# Editing a nanobody against an IS110 family transposase

Our target, an IS110 family transposase from Bacillota, possibly just one domain of it: MVKRGSSQLRYTLINCCLPLIRFDMTFAAYYAKKRGEGKPHRVAITHVAKKLIRVIYALEKQDIDFNAQKFR

Our starting binder, a nanobody of 120 residues: QVQLQESGGGLVQAGGSLRLSCAASGSTSSIFTTGWYRQAPGKEREQVAGIDSDGNTAYADSVKGRFTISRDNDTVYLQMNSLKPEDTAVYYCAARAVSRSGGSLIAAYWGQGTQVTVSS

Predicted complex (target, then binder):
């Protein structure tokens, strides 16, 4: 079932978000911004997860580009 | 793998300034957030400032307006102005990075700490 893989990934990302919001001020500030906009807890967490995905993707792309330049 | 080295701590009189540095080495391109934390004797470690890979910053209310976090390449700085005796603590830098191993998506790395002592 394709849905099982998607659910496990989403659950894993949400579990990464809880420690980040608790222990990292920049992610905590982003969460607080979403809550101040009136979004409930679960919706605010989803927005943090989306931000984390974007950050991870951008860093992985930069790492790939750097390695390609290094090994030309 | 990321290594962090703090420097710039010391003894300073109240009202003075110090600038802490956190030099990162290793797989530094995987870092997506860096922060300064402090721990006074008998207290829990607390984050005082943070900076993400986009340059967004955040501060604890207790240091807002007095401390400034910044980044230049692989070095993160904490400029501490108008220091108070209550700022006396061991200051640590920490970075969170994308992990390629160990079953966790995110790894945290810590420096050894640098002592800041503010005398009255």
């Amino acid at each position: 079932m394709v849905k099982r893989g998607s659910s496990q990934l989403r659950y894993t990302l949400i579990n990464c978000c809880l420690p980040l919001i608790r222990f990292d001020m920049t992610f905590a500030a982003y969460y607080a911004k979403k809550r101040g906009e009136g979004k409930p807890h679960r919706v605010a967490i989803t927005h943090v997860a989306k931000k984390l995905i974007r950050v991870i993707y951008a860093l992985e792309k930069q790492d790939i580009d750097f390695n390609a330049q290094k090994f030309r | 793998q990321v290594q962090l080295q703090e420097s710039g701590g010391g003894l300073v009189q109240a009202g003075g300034s110090l600038r802490l540095s956190c030099a990162a080495s290793g797989s530094t391109s995987s870092i997506f957030t860096t922060g300064w934390y402090r721990q006074a004797p008998g207290k829990e470690r607390e984050q005082v400032a943070g900076i993400d890979s986009d340059g967004n910053t955040a501060y604890a209310d207790s240091v807002k307006g007095r401390f400034t976090i910044s980044r230049d390449n692989d070095t993160v700085y904490l400029q501490m102005n108008s220091l108070k005796p209550e700022d006396t603590a061991v200051y640590y830098c920490a970075a969170r990075a994308v992990s390629r191993s160990g079953g966790s998506l995110i790894a945290a790395y810590w420096g050894q700490g640098t002592q800041v002592t503010v005398s009255s």

Let's begin with the site, which was mostly helical. The binder's Phe32 in CDR1 and Ile106 in CDR3 met a hydrophobic patch around the target's Leu20 and Leu52. Beside it, the target's loop residue Asp24 engaged the binder's Thr33 and Arg96, while CDR2 lay along the target's Met25 and Thr26. The binder's Asp52 and Arg100 formed salt bridges with the target's Lys51 and Asp63, respectively.

Nobody measured binding here; every structure and outcome came from a prediction model. Each trial edited the best design so far, which I'll call the reference. Numbering runs sequentially along each chain, without an antibody scheme.

## Trial 1: A58N

For A58N, predicted target affinity was far lower than the reference's. The binder's Ala58, in CDR2, had rested against the target's Met25 and Thr26. With asparagine, the model could not place the binder reliably. I'd infer that this snug spot had little room for a larger side chain.

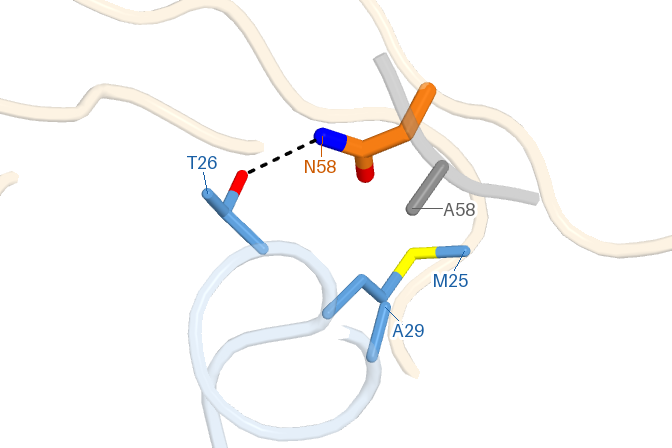
A58N near the target's Met25, Thr26 and Ala29, with the old side chain gray, the new one orange and target residues blue. Dashes in these pictures mark polar contacts in a single prediction; the discussion ignores those that don't recur across predictions.

## Trial 2: T33V

With T33V, the predicted interaction was essentially undisturbed, so we kept the reference. Valine resembles threonine in shape but has no hydroxyl. It gave up the hydrogen bond to the target's Asp24 and nestled against Asp24, Thr26 and Phe27. The binder's Arg96 also lost its salt bridge, so perhaps the added packing offset the polar losses.

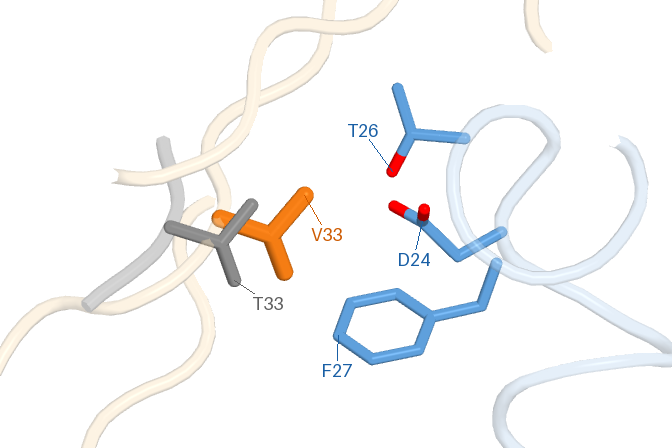
T33V beside the target's Asp24, Thr26 and Phe27.

## Trial 3: F32T + G50S + I51V

F32T + G50S + I51V was predicted to be a weaker binder, and we dropped it. Threonine at 32 still reached the target's Phe27, Leu52 and Val55, but not Leu20 or Leu59. In CDR2, Ser50 gained hydrogen bonds to the target's Asp24 and Thr26, while binder position 51 stayed peripheral. Less hydrophobic bulk at 32 may have hurt, but we couldn't separate the edits.

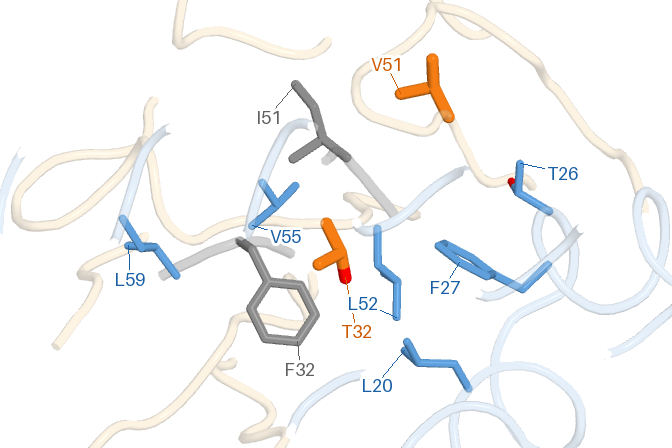
F32T and I51V with target residues including Leu20, Thr26, Phe27 and Leu52.

## Trial 4: I51T

The model's output for I51T was about the same binding, and the reference stayed. Isoleucine and threonine both only grazed the target's Thr26, which probably explains why a more polar side chain mattered so little.

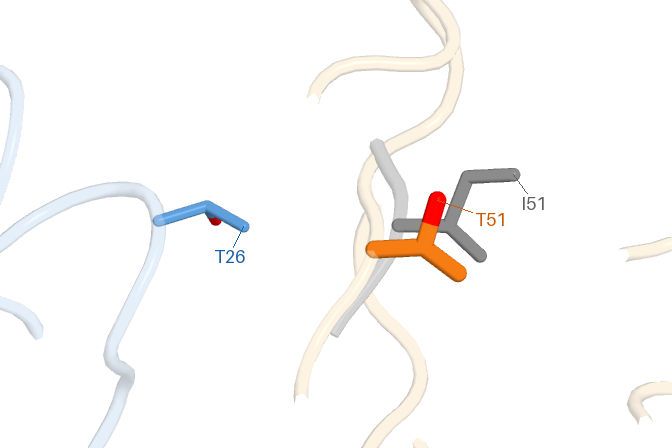
I51T near the target's Thr26.

## Trial 5: Y59F

For Y59F, we expected stronger binding, and it became the reference. Removing the hydroxyl left this CDR2 ring just brushing the target's Met25, as before. The gains came elsewhere: the binder's Thr33 hydrogen-bonded to the target's Thr26, and framework Gln47 reached the target's Arg22 backbone and Phe23. The effect may have been indirect, since the ring's own contacts didn't explain it.

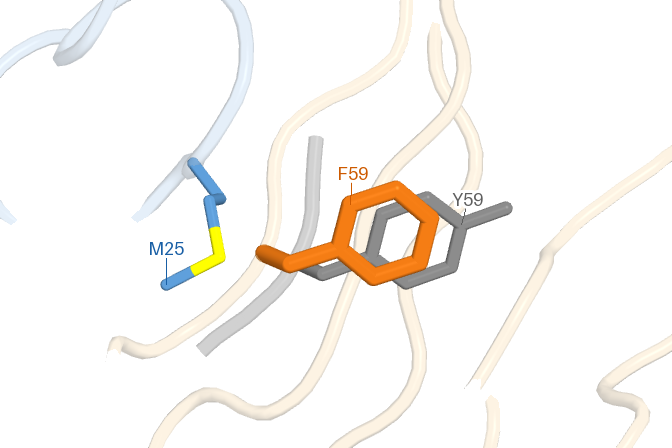
Y59F near the target's Met25.

## Trial 6: T33S

T33S was an affinity-neutral change in the model, and we left it behind. Serine kept the hydrogen bond to the target's Asp24, but lost the one to Thr26 and the packing against Asp24. Taken with valine, this suggested that binder position 33 could spare either its methyl or its hydroxyl.

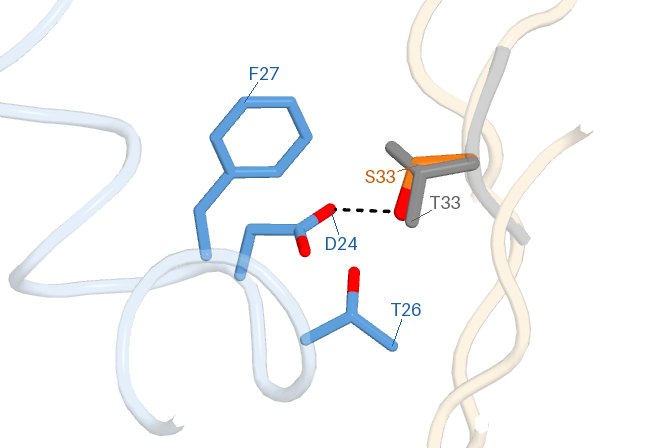
T33S beside the target's Asp24, Thr26 and Phe27.

## Trial 7: S30F + T33N + R96H

For S30F + T33N + R96H, computed affinity fell far below the reference's. The binder's Phe30 leaned on the target's Leu59 and Asp63, and Asn33 held the target's Asp24 but not Thr26. Histidine at 96, in CDR3, traded arginine's salt bridge with the target's Asp24 for contact with Leu20. Losing that charge pair may have contributed, though any of these edits could have been costly.

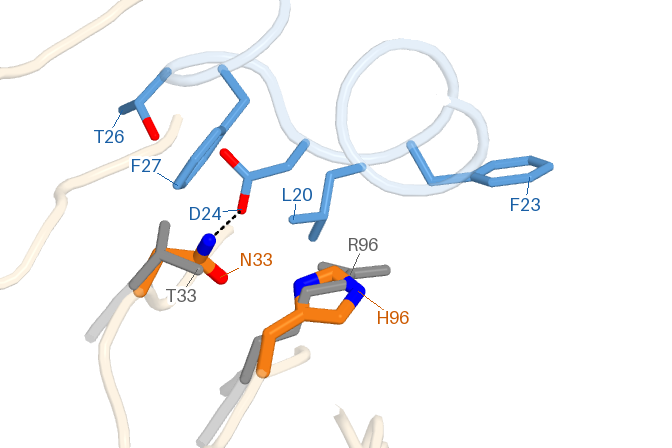
T33N and R96H among the target's Leu20, Phe23, Asp24, Thr26 and Phe27.

## Trial 8: F32A

F32A undermined the predicted interaction, so the reference stood. The binder's Phe32 had covered the target's Leu20, Phe27, Leu52 and Val55, whereas alanine reached only Phe27. A lone methyl presumably left this hydrophobic patch underfilled.

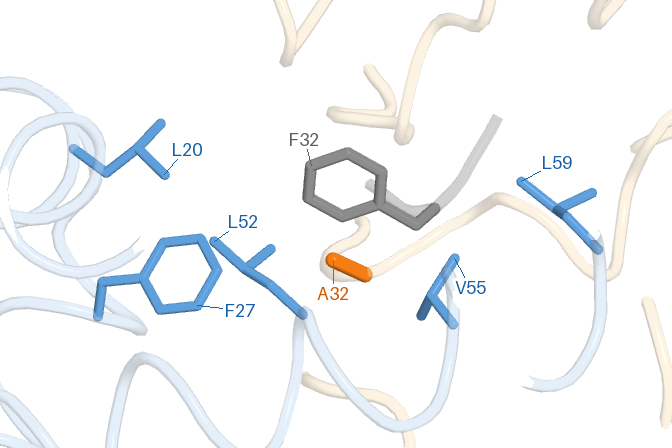
F32A facing the target's Leu20, Phe27, Leu52, Val55 and Leu59.

## Trial 9: S53D

As a variant of the reference, S53D was a weaker predicted binder, and we set it aside. Serine, in CDR2, had skimmed the target's Val55. Aspartate also approached the target's Lys51 but formed no salt bridge, and the binder's Asp52 lost contact with the target's Thr26. A charge beside hydrophobic Val55 may not have repaid the cost of shedding water.

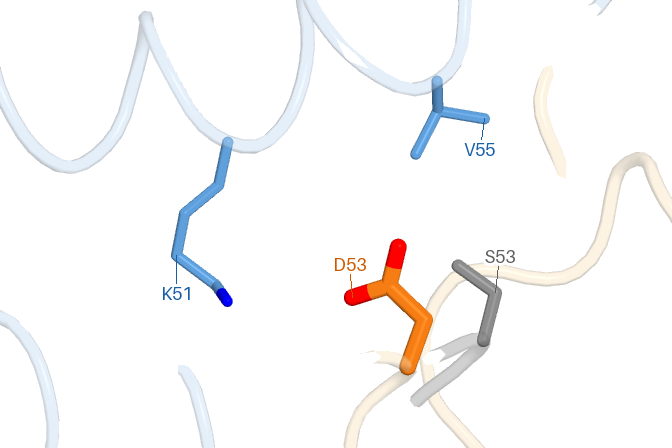
S53D near the target's Lys51 and Val55.

## Trial 10: S53E + L105E + I106V

For S53E + L105E + I106V, the model returned impaired binding, so nothing was carried forward. The binder's Glu53 did form a salt bridge with the target's Arg54, but the pose shifted and CDR3 lost much of its grip. Glutamate at 105 gave up leucine's contacts with the target's Cys16 and Ile56. Valine at 106 merely grazed the target's Leu20, where isoleucine had also met Cys16 and Leu52. The lost hydrophobic contact plausibly outweighed the new charge pair.

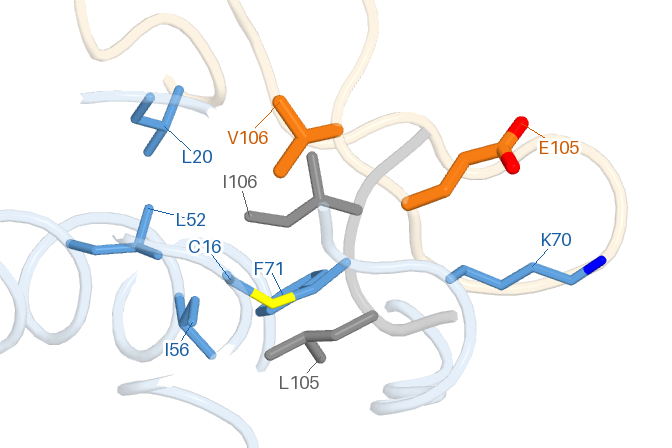
I106V and L105E with target residues including Cys16, Leu20, Leu52 and Ile56.

## Trial 11: I31S + T33Y + A58M

For I31S + T33Y + A58M, we expected far weaker binding than the reference's. No trustworthy complex emerged, so we had no new contacts to read. The binder's Ile31 had made no consistent contact, but Thr33 and Ala58 had sat against the target's Asp24 to Thr26 stretch. Enlarging both could have crowded it, in keeping with A58N.

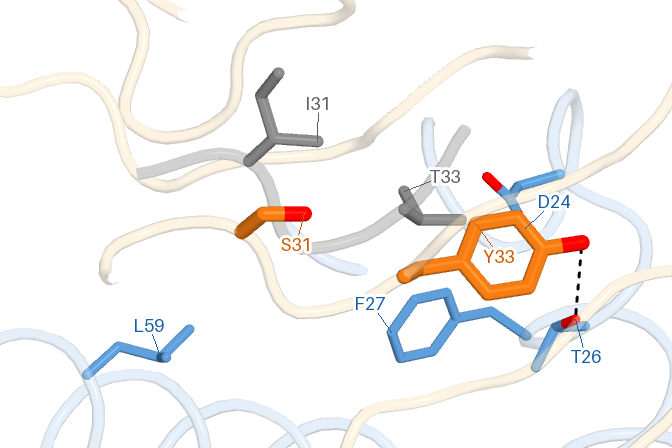
T33Y and I31S with the target's Asp24, Thr26, Phe27 and Leu59.

## Trial 12: T33K + G50E + L105F

T33K + G50E + L105F was a sharply affinity-reducing change in the model, again without a reliable placement. Long, charged side chains replaced the binder's Thr33 and Gly50 next to the target's Asp24 to Thr26, and a ring replaced Leu105 by the target's Cys16 and Ile56. You might expect lysine to suit an aspartate, but crowding may have prevailed. No single edit could be blamed.

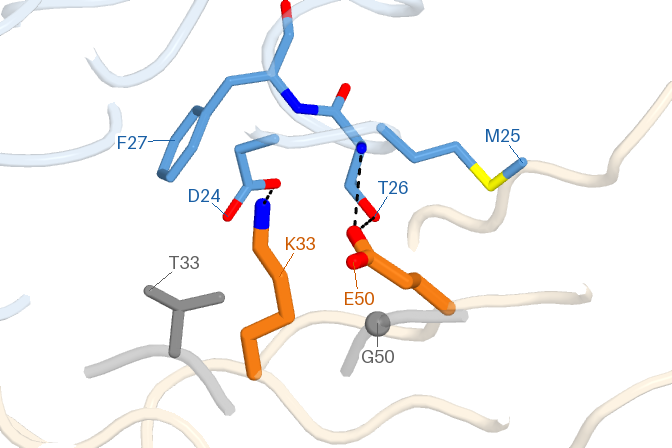
T33K and G50E beside the target's Asp24, Met25, Thr26 and Phe27.

## Trial 13: R96H

For R96H alone, predicted affinity was lower than the reference's. Histidine touched the target's Leu20 and hydrogen-bonded to Asp24, but lost arginine's salt bridge and its contact with Phe23. Shorter and mostly uncharged, it seemed a poorer partner for this acidic loop. Remember, though, that T33V lost the same bridge without a net penalty, so the bridge may not be the whole story.

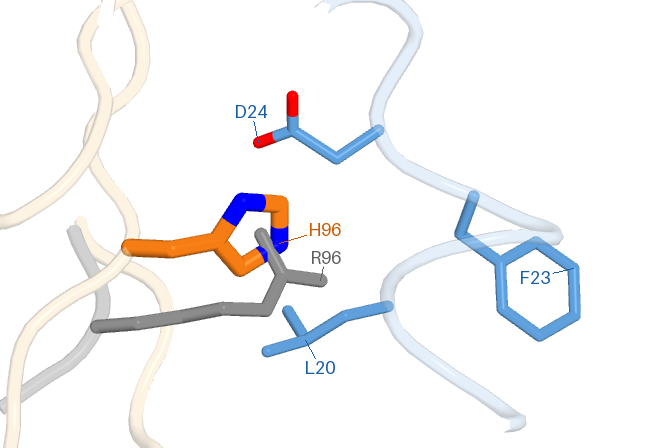
R96H near the target's Leu20, Phe23 and Asp24.

## Trial 14: S30Y

With S30Y, the modelled interaction was weakened, and we kept serine. That CDR1 residue had only brushed the target's Leu59; tyrosine lay against the target's Glu60 and Asp63 and hydrogen-bonded to the latter. Meanwhile, the binder's Thr33 and Gln47 lost their bonds to the target's Thr26 and Arg22. A bulky ring here may have nudged the rest of the interface.

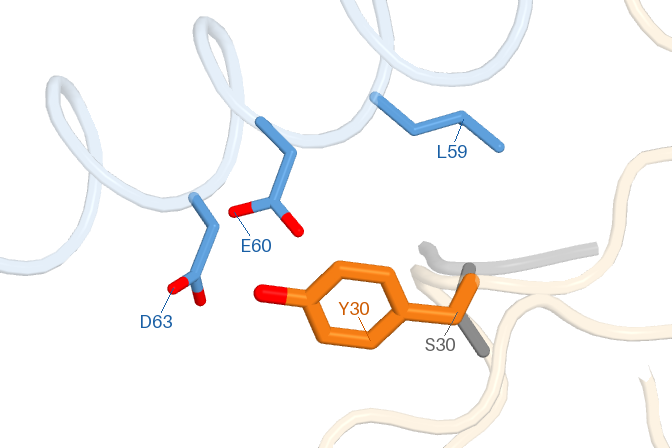
S30Y near the target's Leu59, Glu60 and Asp63.

## Trial 15: T57L

T57L was predicted to be about as effective a binder as the reference, which we retained. Threonine, in CDR2, had scarcely reached the target's Thr26, and leucine made no lasting contact. The binder's Leu105 picked up the target's Leu13, to no evident benefit.

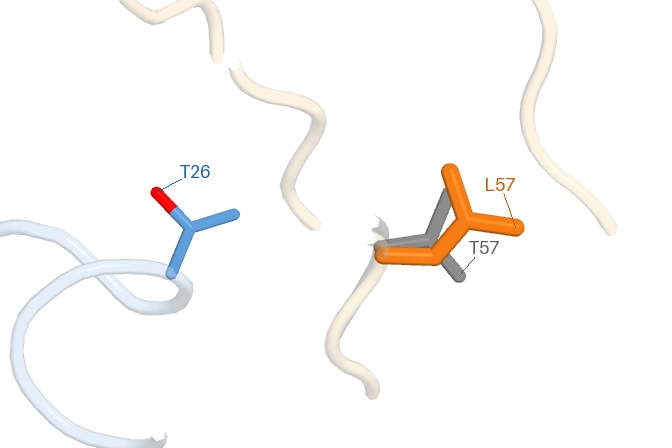
T57L near the target's Thr26.

## Trial 16: F32L + S53F + N56Q

The model's output for F32L + S53F + N56Q was improved binding, and this became the reference. The binder's Leu32 let go of the target's Leu20 but kept Phe27, Leu52 and Val55. Where serine had hardly engaged, the binder's Phe53 settled against the target's Lys51, Arg54 and Val55. The binder's Gln56 remained marginal, near the target's Thr26 and Lys33.

A ring can cover both valine and the hydrocarbon stems of lysine and arginine, so Phe53 was an attractive explanation. But we never tested it alone, and the credit belonged to the set.

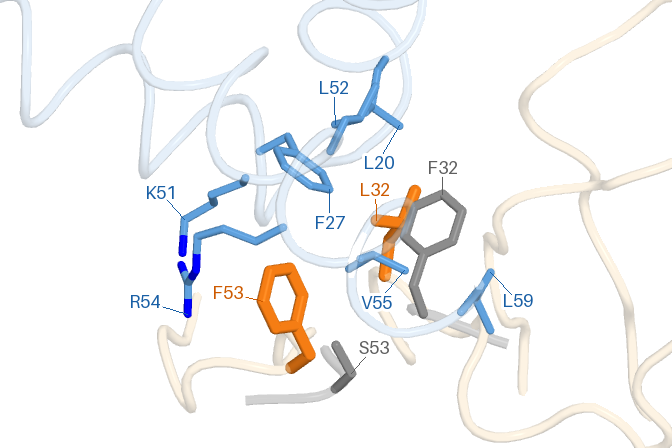
F32L and S53F with target residues including Phe27, Lys51, Leu52, Arg54 and Val55.

## Trial 17: T33S + G50R + L105T

For T33S + G50R + L105T, we expected far weaker binding than the reference's, and the model found no dependable arrangement. Serine at 33 had been tolerated earlier, so suspicion fell on the other edits. Arginine at 50 may have crowded the target's Met25 and Thr26, while threonine at 105 offered less hydrophobic surface for the target's Leu13, Cys16 and Ile56.

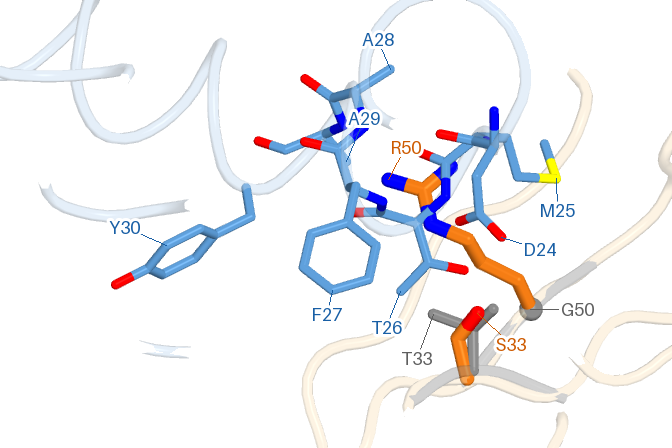
T33S and G50R laid onto the earlier design's pose, with target residues including Asp24, Met25, Thr26 and Phe27.

## What this target wants

The best design came from trial 16 and carried F32L + S53F + N56Q + Y59F: QVQLQESGGGLVQAGGSLRLSCAASGSTSSILTTGWYRQAPGKEREQVAGIDFDGQTAFADSVKGRFTISRDNDTVYLQMNSLKPEDTAVYYCAARAVSRSGGSLIAAYWGQGTQVTVSS

It was predicted to bind far better than the start, though confidence in its interface was only moderate.

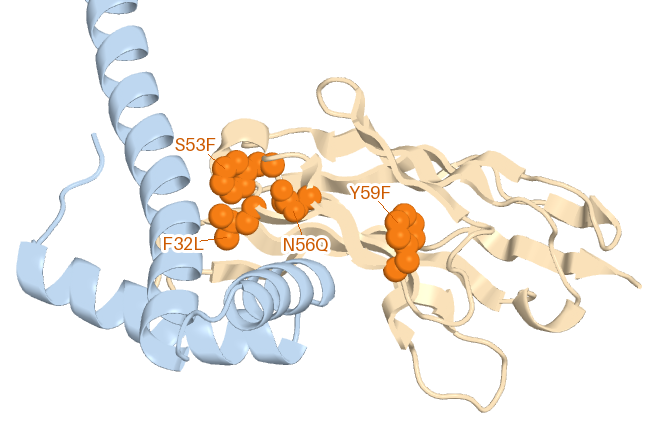
The final complex, with the target pale blue, the binder pale orange and side chains that differ from the start as orange spheres.

So what did the predictions favor? First, hydrophobic coverage: leucine or phenylalanine at binder position 32, over the target's Phe27, Leu52 and Val55. In CDR3, the binder's Val98, Leu105 and Ile106 extended that coverage across the target's Leu13, Cys16, Ile56 and neighbours. The best design also had phenylalanine at 53, against the target's Lys51, Arg54 and Val55, and at 59, where the benefit remained unexplained.

Second, they favored arginine over histidine at binder position 96, facing the target's Asp24. The final design also paired its Asp52 and Asp54 with the target's Lys51, Asp54 with the target's Arg54, and Arg100 with the target's Asp63, although we never edited those positions.

Third, they favored small residues along the target's Asp24 to Thr26: threonine, serine or valine at binder position 33, glycine at 50 and alanine at 58. Positions 51 and 57 each tolerated the substitution tried.

The predictions argued against alanine at 32, acids at 53, aromatic rings at 30, polar residues at 105, and larger side chains at 33, 50 or 58, with the caveat that several of these appeared only in combinations.